# Substitutions in a minibinder against a DUF4760 protein

The target is a DUF4760 domain-containing protein from an unclassified Polynucleobacter.

Target sequence: MDCNYFTARDWAYLAVSAVTISGGLVAFFWKLRADSKIASYRETIAYIDRHAAELKKGWHKAENQTASAEEIKAFLNRLEQLAGLVNKKAFDNDLVYESFWSYYYYPLQEPKIKVFLEKARINDDAVYSHYLNLANEWSSRISEEETSTSAI

Starting minibinder: SRRRRRARRRLARRLARLQELIDELLELLEDPEQVADLRRAMDEFTADVEAVLDADDENDINLFVGIAGFYTEGAEELVEEYRAR

In silico complex, binder last:
């Protein structure tokens, strides 16, 4: 497809979809106190800055039924990588939950994603296992939050 | 939606708490250059949060709930350290 068919509206939509994450605070904290906790924050923010826009685009396409199989694969591969970093304790589970929990909950309700996962895992249940394990682990937290009374 | 409204409130609360901690850290810092850098960094983050809230996208709001959580924990530890000095 030729890029010349994109309208100004299409480009404006893509630009508006991108979230800006200023890194000044984490950089300041690092200069003040360089330790493993601040380093982990820096790496988590770097991951978000590198991947969050593509995750949002991929989810938007999946949710609207316009994602190709390759786009679903790229979407799930990013989330499998993130889940792996959480499993290795490189990223904090609770904080990643707060930022990303929806990416481990709503896609599993989409028929195209369910079919893709079934096909990908037919011969090897290790495929996307970090994603699925993290989604399962977080499912009880999500259920608890849905049944809790509003604090506000 | 109810979930989005809850996320918005949580982000606002974390931003407010973070601001309190940063204000305290600004009073504890003695280097004027550090004070200026911290003010600028906090102003930039506040602008990012305001933009995310204006766009009202639940995925972006959730991202910033987590980021504000990181910053709040970091700020609490730094304030405790600098109070001890």
């Amino acid at each position: 497809m030729d890029c010349n068919y994109f309208t100004a509206r299409d480009w404006a939509y893509l630009a508006v979809s991108a979230v800006t994450i200023s890194g000044g605070l984490v950089a300041f904290f690092w200069k003040l106190r360089a330790d493993s906790k601040i380093a982990s924050y820096r790496e988590t923010i770097a991951y978000i800055d590198r991947h969050a826009a593509e995750l949002k685009k991929g989810w938007h396409k999946a949710e609207n039924q316009t994602a190709s199989a390759e786009e679903i694969k790229a979407f799930l591969n990013r989330l499998e990588q993130l889940a792996g970093l959480v499993n290795k304790k490189a990223f904090d589970n609770d904080l990643v939950y707060e930022s990303f929990w929806s990416y481990y909950y709503y896609p599993l309700q989409e028929p195209k994603i369910k079919v893709f996962l079934e096909k990908a895992r037919i011969n090897d249940d290790a495929v996307y296992s970090h994603y699925l394990n993290l989604a399962n682990e977080w499912s009880s937290r999500i259920s608890e939050e849905e049944t809790s009374t509003s604090a506000i | 939606s109810r979930r989005r409204r809850r996320a918005r409130r949580r982000l606002a609360r974390r931003l407010a708490r973070l601001q309190e901690l940063i204000d305290e850290l600004l009073e504890l810092l003695e280097d004027p250059e550090q004070v200026a850098d911290l003010r600028r960094a906090m102003d930039e983050f506040t602008a990012d949060v305001e933009a995310v809230l204006d766009a009202d996208d639940e995925n972006d709001i959730n991202l910033f709930v987590g980021i504000a959580g990181f910053y709040t924990e970091g700020a609490e530890e730094l304030v405790e350290e600098y109070r001890a000095r």

All structures and binding effects described here are computed predictions, not experimental measurements.

## Round 1: Leu29Ala and Phe70Trp

With Leu29Ala and Phe70Trp in the starting binder, predicted affinity decreases, and the pair is dropped. The binder's loop residue Leu29 rests against target Phe28 and Leu32, which alanine cannot reach. In helix 3, Trp70 meets the same target residues as phenylalanine (Tyr41, Thr44, Ile45 and Leu95), adding bulk without new partners. Either change could be responsible.

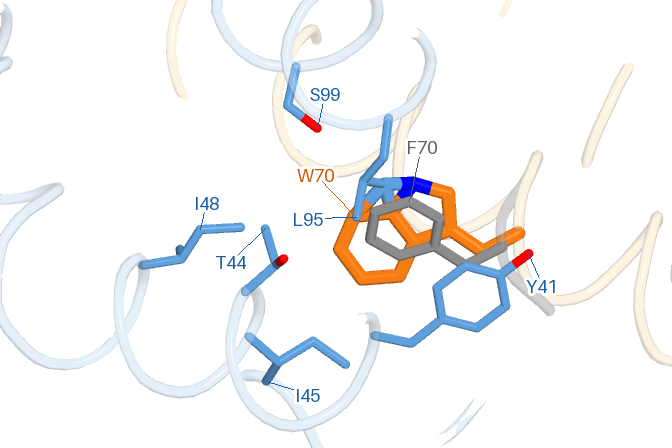
Phe70Trp near target Tyr41, Thr44, Ile45 and Leu95, with the old side chain gray, the new one orange and target residues blue. Here and below, any dashes link polar atoms that lie close in one sampled model; the text follows the consensus of the predictions, so the two can differ.

## Round 2: Gln34Ile, Asn62Ala and Glu73Asp

The calculation disfavors Gln34Ile, Asn62Ala and Glu73Asp together, so the starting design stands. Binder position 34, in helix 2, still touches target Phe28, and position 62 remains marginal. In helix 3, the shorter Asp73 keeps glutamate's hydrogen bond to target Tyr41 but loses its salt bridge to target Lys37, a plausible source of the penalty.

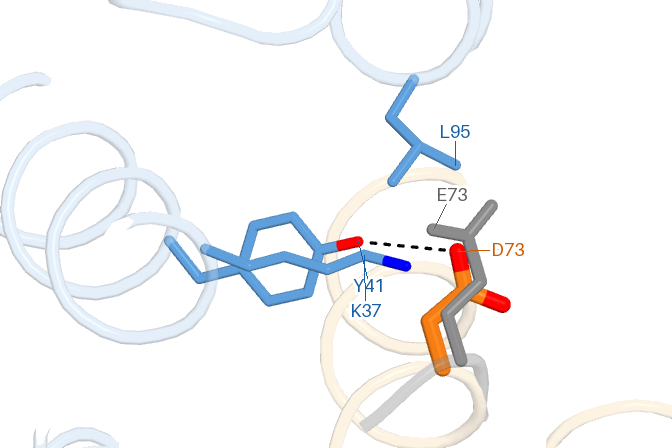
Glu73Asp with target Lys37, Tyr41 and Leu95.

## Round 3: Ile22Arg, Val52Ile and Glu73Leu

Ile22Arg, Val52Ile and Glu73Leu decrease predicted affinity and are discarded. In the binder's helix 1, Arg22 gives up isoleucine's hydrophobic contact with target Phe29, while position 52 still only grazes target Val19. Leu73 lies against target Tyr41 but can form neither glutamate's hydrogen bond to it nor the salt bridge to target Lys37.

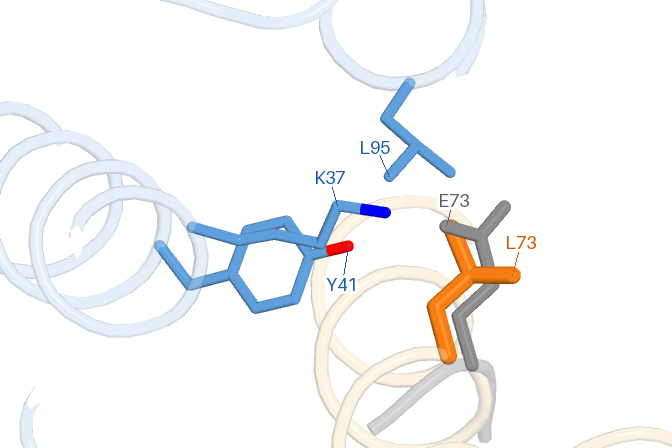
Glu73Leu with target Lys37, Tyr41 and Leu95.

## Round 4: Gln34Asp, Asp37Glu and Asn59His

Predicted affinity increases with Gln34Asp, Asp37Glu and Asn59His, and all three are carried forward. In helix 2, binder Asp34 and Glu37 preserve contact with target Phe28 and each gain a salt bridge to target Lys31. In helix 3, His59 exchanges asparagine's hydrogen bond to target Ser102 for packing against target Lys56 and Tyr103. Charge pairing and the larger ring may both contribute.

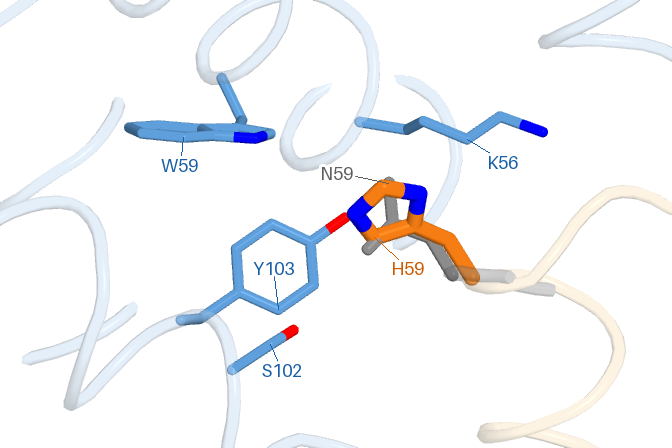
Asn59His with target Lys56, Trp59, Ser102 and Tyr103.

## Round 5: Asp48Glu, Gly74Ala and Ala75Gln

Asp48Glu, Gly74Ala and Ala75Gln are disfavored relative to the best design so far and are not kept. Binder Glu48, in helix 2, retains aspartate's hydrogen bonds to target Ser22 and also touches target Ile21. Ala74 and Gln75 pack more closely on target Phe29, while binder Ile22 loses it. Competition for that ring is possible, but the contacts offer no clear explanation.

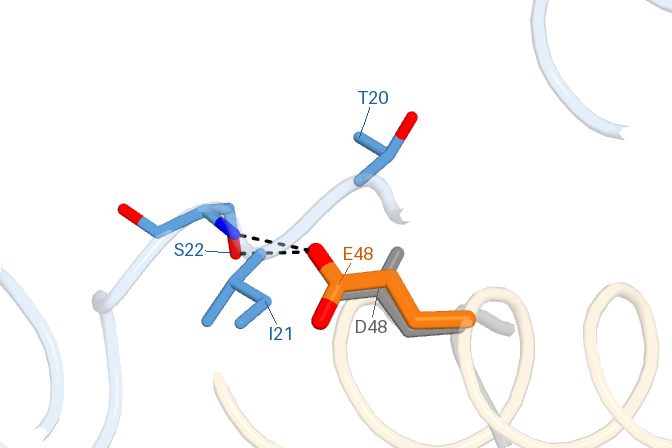
Asp48Glu with target Thr20, Ile21 and Ser22.

## Round 6: Leu18Asn and Phe70Trp

Combining Leu18Asn with Phe70Trp decreases predicted affinity sharply, and both are set aside. Binder Leu18 only brushes target Leu25, so a polar replacement may matter more to the binder's own helical packing. Trp70 again finds no new partners, staying with target Tyr41, Thr44 and Leu95. Tryptophan has now appeared in two disfavored designs, though never alone.

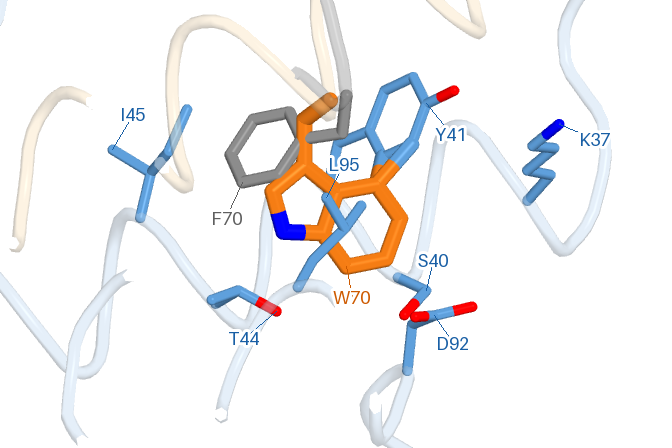
Phe70Trp with target Tyr41, Thr44, Leu95 and their neighbors.

## Round 7: Arg6Thr, Ala41Lys and Asp57Gly

The calculation strongly disfavors Arg6Thr, Ala41Lys and Asp57Gly, and none is retained. Binder position 6 stays peripheral, and Gly57 removes a loop salt bridge to target Lys56. In helix 2, Lys41 puts a long, charged chain where alanine fits against target Gly24 and Leu25. Those contacts persist, but nearby binder Asp48 loses its side-chain hydrogen bond to target Ser22, perhaps through crowding.

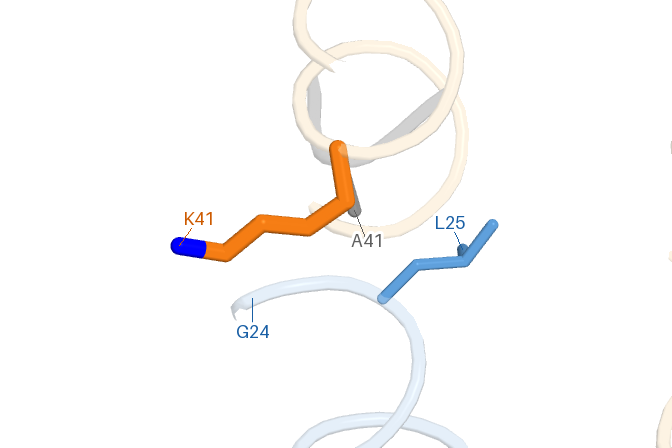
Ala41Lys with target Gly24 and Leu25.

## Round 8: Arg2Ser and Arg14Lys

Arg2Ser and Arg14Lys, both in helix 1, leave predicted affinity essentially unchanged and are not adopted. Binder Ser2 loses arginine's hydrogen bond to the backbone of target Thr149, in a terminal stretch where contacts may be worth little. Lys14 conserves the positive charge and the salt bridge to target Glu98.

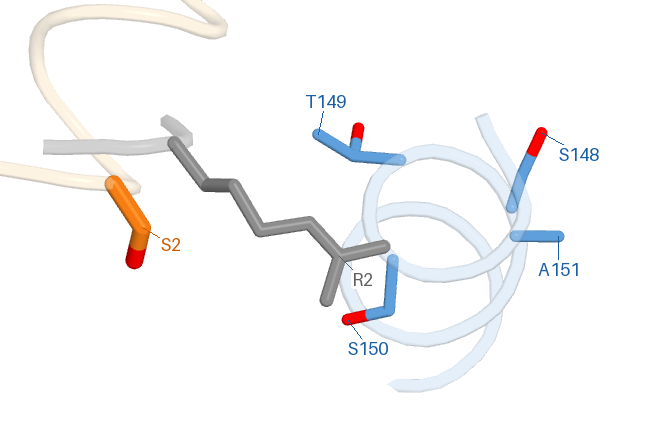
Arg2Ser with target Ser148, Thr149, Ser150 and Ala151.

## Round 9: Arg3Trp, Asn62Gln and Leu78Glu

The calculation is indifferent to Arg3Trp, Asn62Gln and Leu78Glu, so the best design so far stays. Binder Trp3 still meets target Trp101 but forfeits the salt bridge to target Glu146. The longer Gln62 gains hydrogen bonds to target Trp101 and Ser102. Glu78 keeps leucine's contacts with target Phe29 and Leu32 and pairs with target Arg33, which binder Glu81 releases. Gains and losses may cancel.

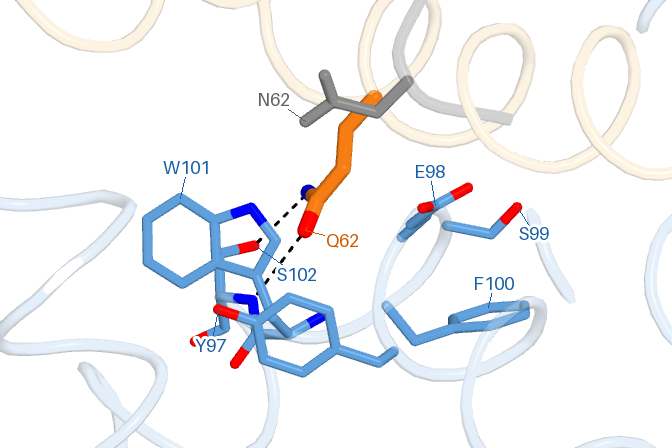
Asn62Gln with target Ser99, Phe100, Trp101 and Ser102.

## Round 10: Gly74Ile

Gly74Ile increases predicted affinity and joins the best design so far. Glycine in the binder's helix 3 scarcely reaches target Phe29 and Tyr41, whereas isoleucine nestles against target Phe29, Lys37 and Ile38. This lone substitution probably works by filling a largely hydrophobic gap, and replacing glycine may also steady the helix.

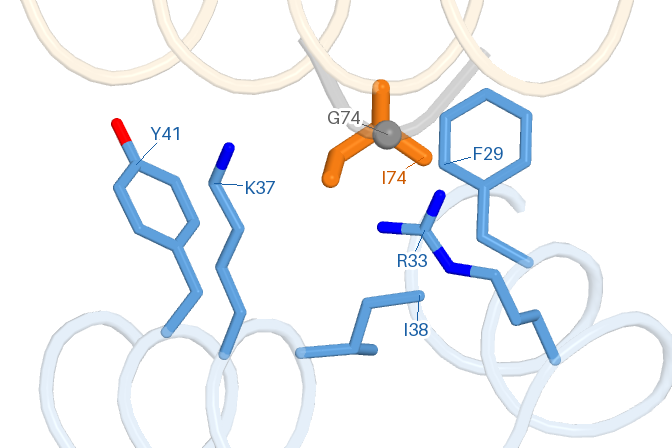
Gly74Ile with target Phe29, Lys37, Ile38 and Tyr41.

## Round 11: Phe70Thr

Predicted affinity holds level with Phe70Thr, which is not adopted. With binder Ile74 present, Phe70 contacts target Val26, Ile38 and Tyr41. Threonine keeps only Tyr41, which Ile74 now also touches. The aromatic ring appears dispensable, perhaps because the isoleucine one helical turn away covers part of the same surface.

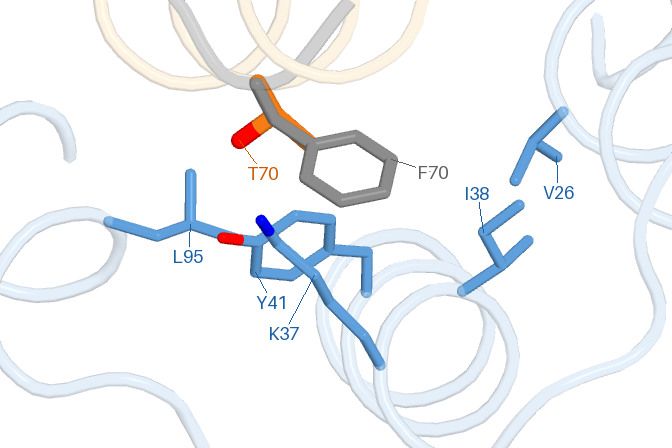
Phe70Thr with target Val26, Ile38 and Tyr41.

## Round 12: Arg14Glu, Glu58Arg and Ile74Val

A large decrease in predicted affinity follows Arg14Glu, Glu58Arg and Ile74Val, and the set is dropped. Binder Glu14 replaces a salt bridge to target Glu98 with a like charge. Arg58, in helix 3, gains a bridge to target Glu63, and the smaller Val74 still touches target Phe29 and Ile38. The charge reversal at 14 is a likely cause, although it is not isolated.

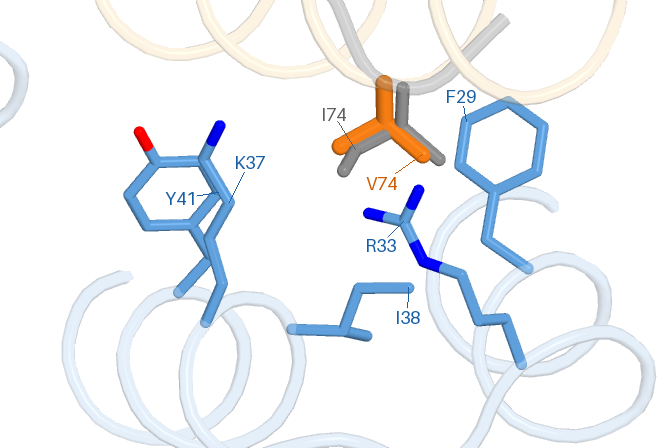
Ile74Val with target Phe29, Lys37, Ile38 and Tyr41.

## Round 13: Arg3His

Arg3His makes no appreciable difference to predicted affinity, so arginine stays. Histidine at the start of the binder's helix 1 keeps the packing against target Trp101 and Glu146 but loses the salt bridge to the latter. That bridge seems expendable, though new hydrogen bonds from binder Glu58 and Asn62 may compensate.

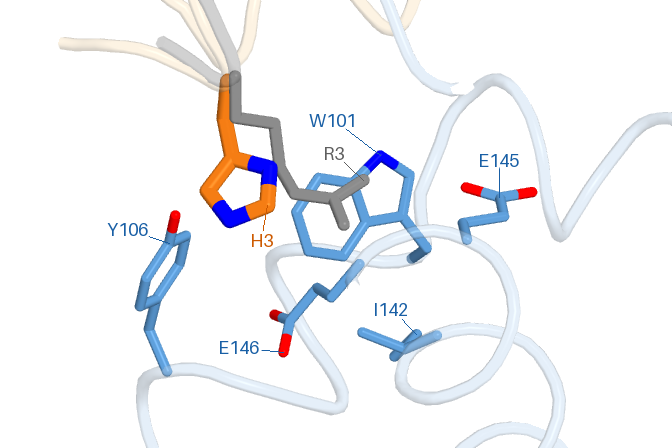
Arg3His with target Trp101, Tyr106 and Glu146.

## Round 14: Phe70Ala and Thr72Val

Phe70Ala and Thr72Val are favored by the calculation and carried forward. Binder Ala70 gives up target Val26 and Ile38, keeps Tyr41 and gains Leu95, while binder Ile74 shifts from target Lys37 to Tyr41. A small residue may let helix 3 settle, yet threonine produced a similar shift without benefit. Binder position 72 has no stable target contact before or after, so valine could act within the binder. Neither substitution can be credited alone.

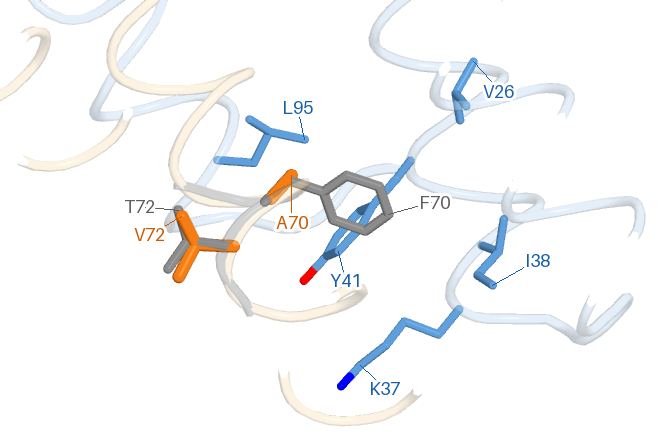
Phe70Ala and Thr72Val with target Val26, Ile38, Tyr41 and Leu95.

## Round 15: Tyr82His

With Tyr82His, predicted affinity is about the same, and tyrosine remains. Near the end of the binder's helix 3, tyrosine leans on target Leu32, which the smaller histidine only skims. This edge contact apparently contributes little.

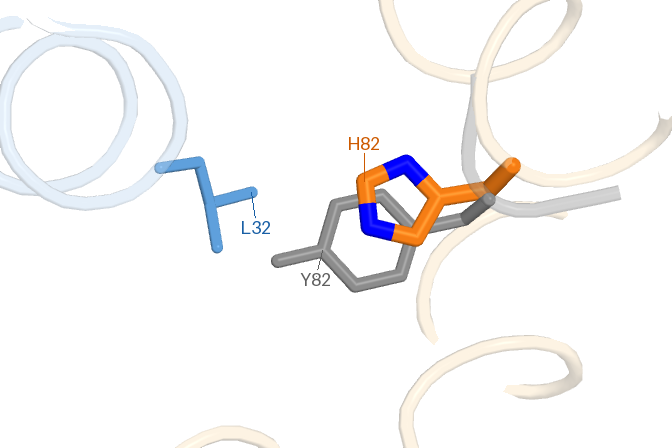
Tyr82His with target Leu32.

## Round 16: Glu37Phe

Glu37Phe is neither favored nor disfavored, and it is not kept. Binder Phe37 loses the salt bridge to target Lys31, maintains contact with target Phe28 and adds target Gly24. Extra nonpolar packing may offset the lost charge pair, especially as binder Asp34 still engages the lysine.

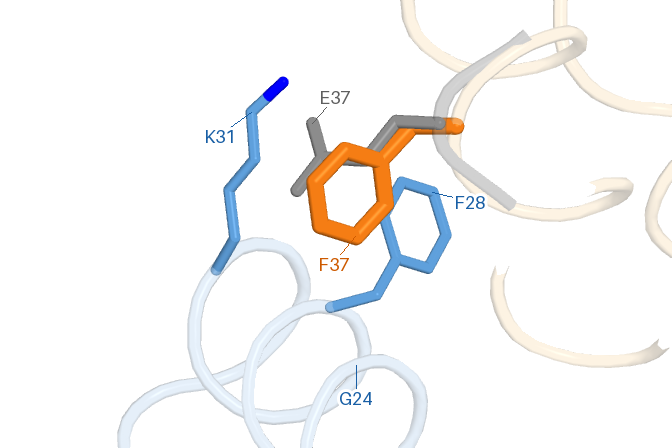
Glu37Phe with target Gly24, Phe28 and Lys31.

## Round 17: Asp57Glu

Asp57Glu leaves predicted affinity where it was and is passed over. The longer side chain in the binder's loop loses the salt bridge to target Lys56, perhaps harmlessly because binder Asp60 also pairs with it. This suggests that losing the same bridge does not by itself explain round 7.

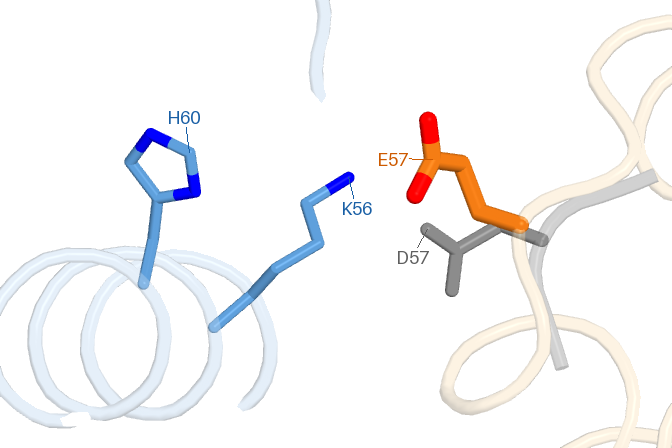
Asp57Glu with target Lys56 and His60.

## Round 18: Arg3His and Ala70Thr

Together, Arg3His and Ala70Thr are neutral in the calculation, and neither is adopted. Binder His3 replaces arginine's salt bridge to target Glu146 with a hydrogen bond. Thr70 touches target Tyr41 and Leu95 just as alanine does. Since Arg3His alone was also neutral, position 70 seems to accept either small residue.

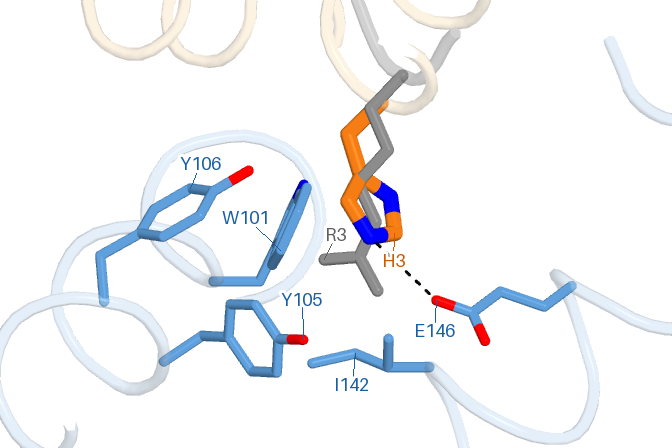
Arg3His with target Trp101, Tyr106 and Glu146.

## The final design

The best design overall comes from round 14 and carries Gln34Asp, Asp37Glu, Asn59His, Phe70Ala, Thr72Val and Gly74Ile. Its predicted affinity is far higher than that of the starting binder, and its interface is modelled with confidence.

Final sequence: SRRRRRARRRLARRLARLQELIDELLELLEDPEDVAELRRAMDEFTADVEAVLDADDEHDINLFVGIAGAYVEIAEELVEEYRAR

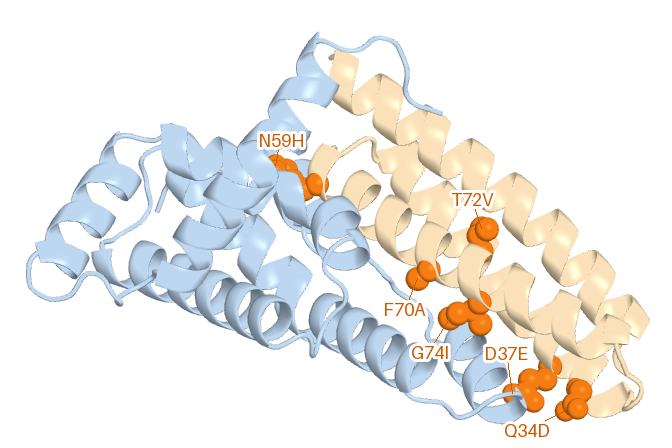
The final complex, with the target pale blue, the binder pale orange and side chains that differ from the start as orange spheres.

## What this target wants from a binder

The predictions favor hydrophobic coverage of the target's nonpolar face. The clearest gain is isoleucine at binder position 74, against target Phe29, Ile38 and Tyr41. Beside it, a small residue suffices at 70, here accompanied by Val72. Binder Phe45, Leu63, Phe64, Ile67 and Tyr71 supply much of the remaining modelled core, although none was varied.

Around that core, the calculation favors complementary charge: acidic binder residues near target Lys31 and Lys56, glutamate at 73 to reach target Lys37, and arginine or lysine at 14 for target Glu98. Histidine at binder position 59 suits target Trp59 and Tyr103. Binder positions 2, 3, 37, 57 and 82 each tolerate losing a contact.

Disfavored designs suggest avoiding tryptophan at binder position 70, lysine at 41, an acid at 14, shortened or uncharged residues at 73, and removal of the hydrophobic side chains at 18, 22 and 29. These cautions are inferences, since each comes from substitutions made in combination.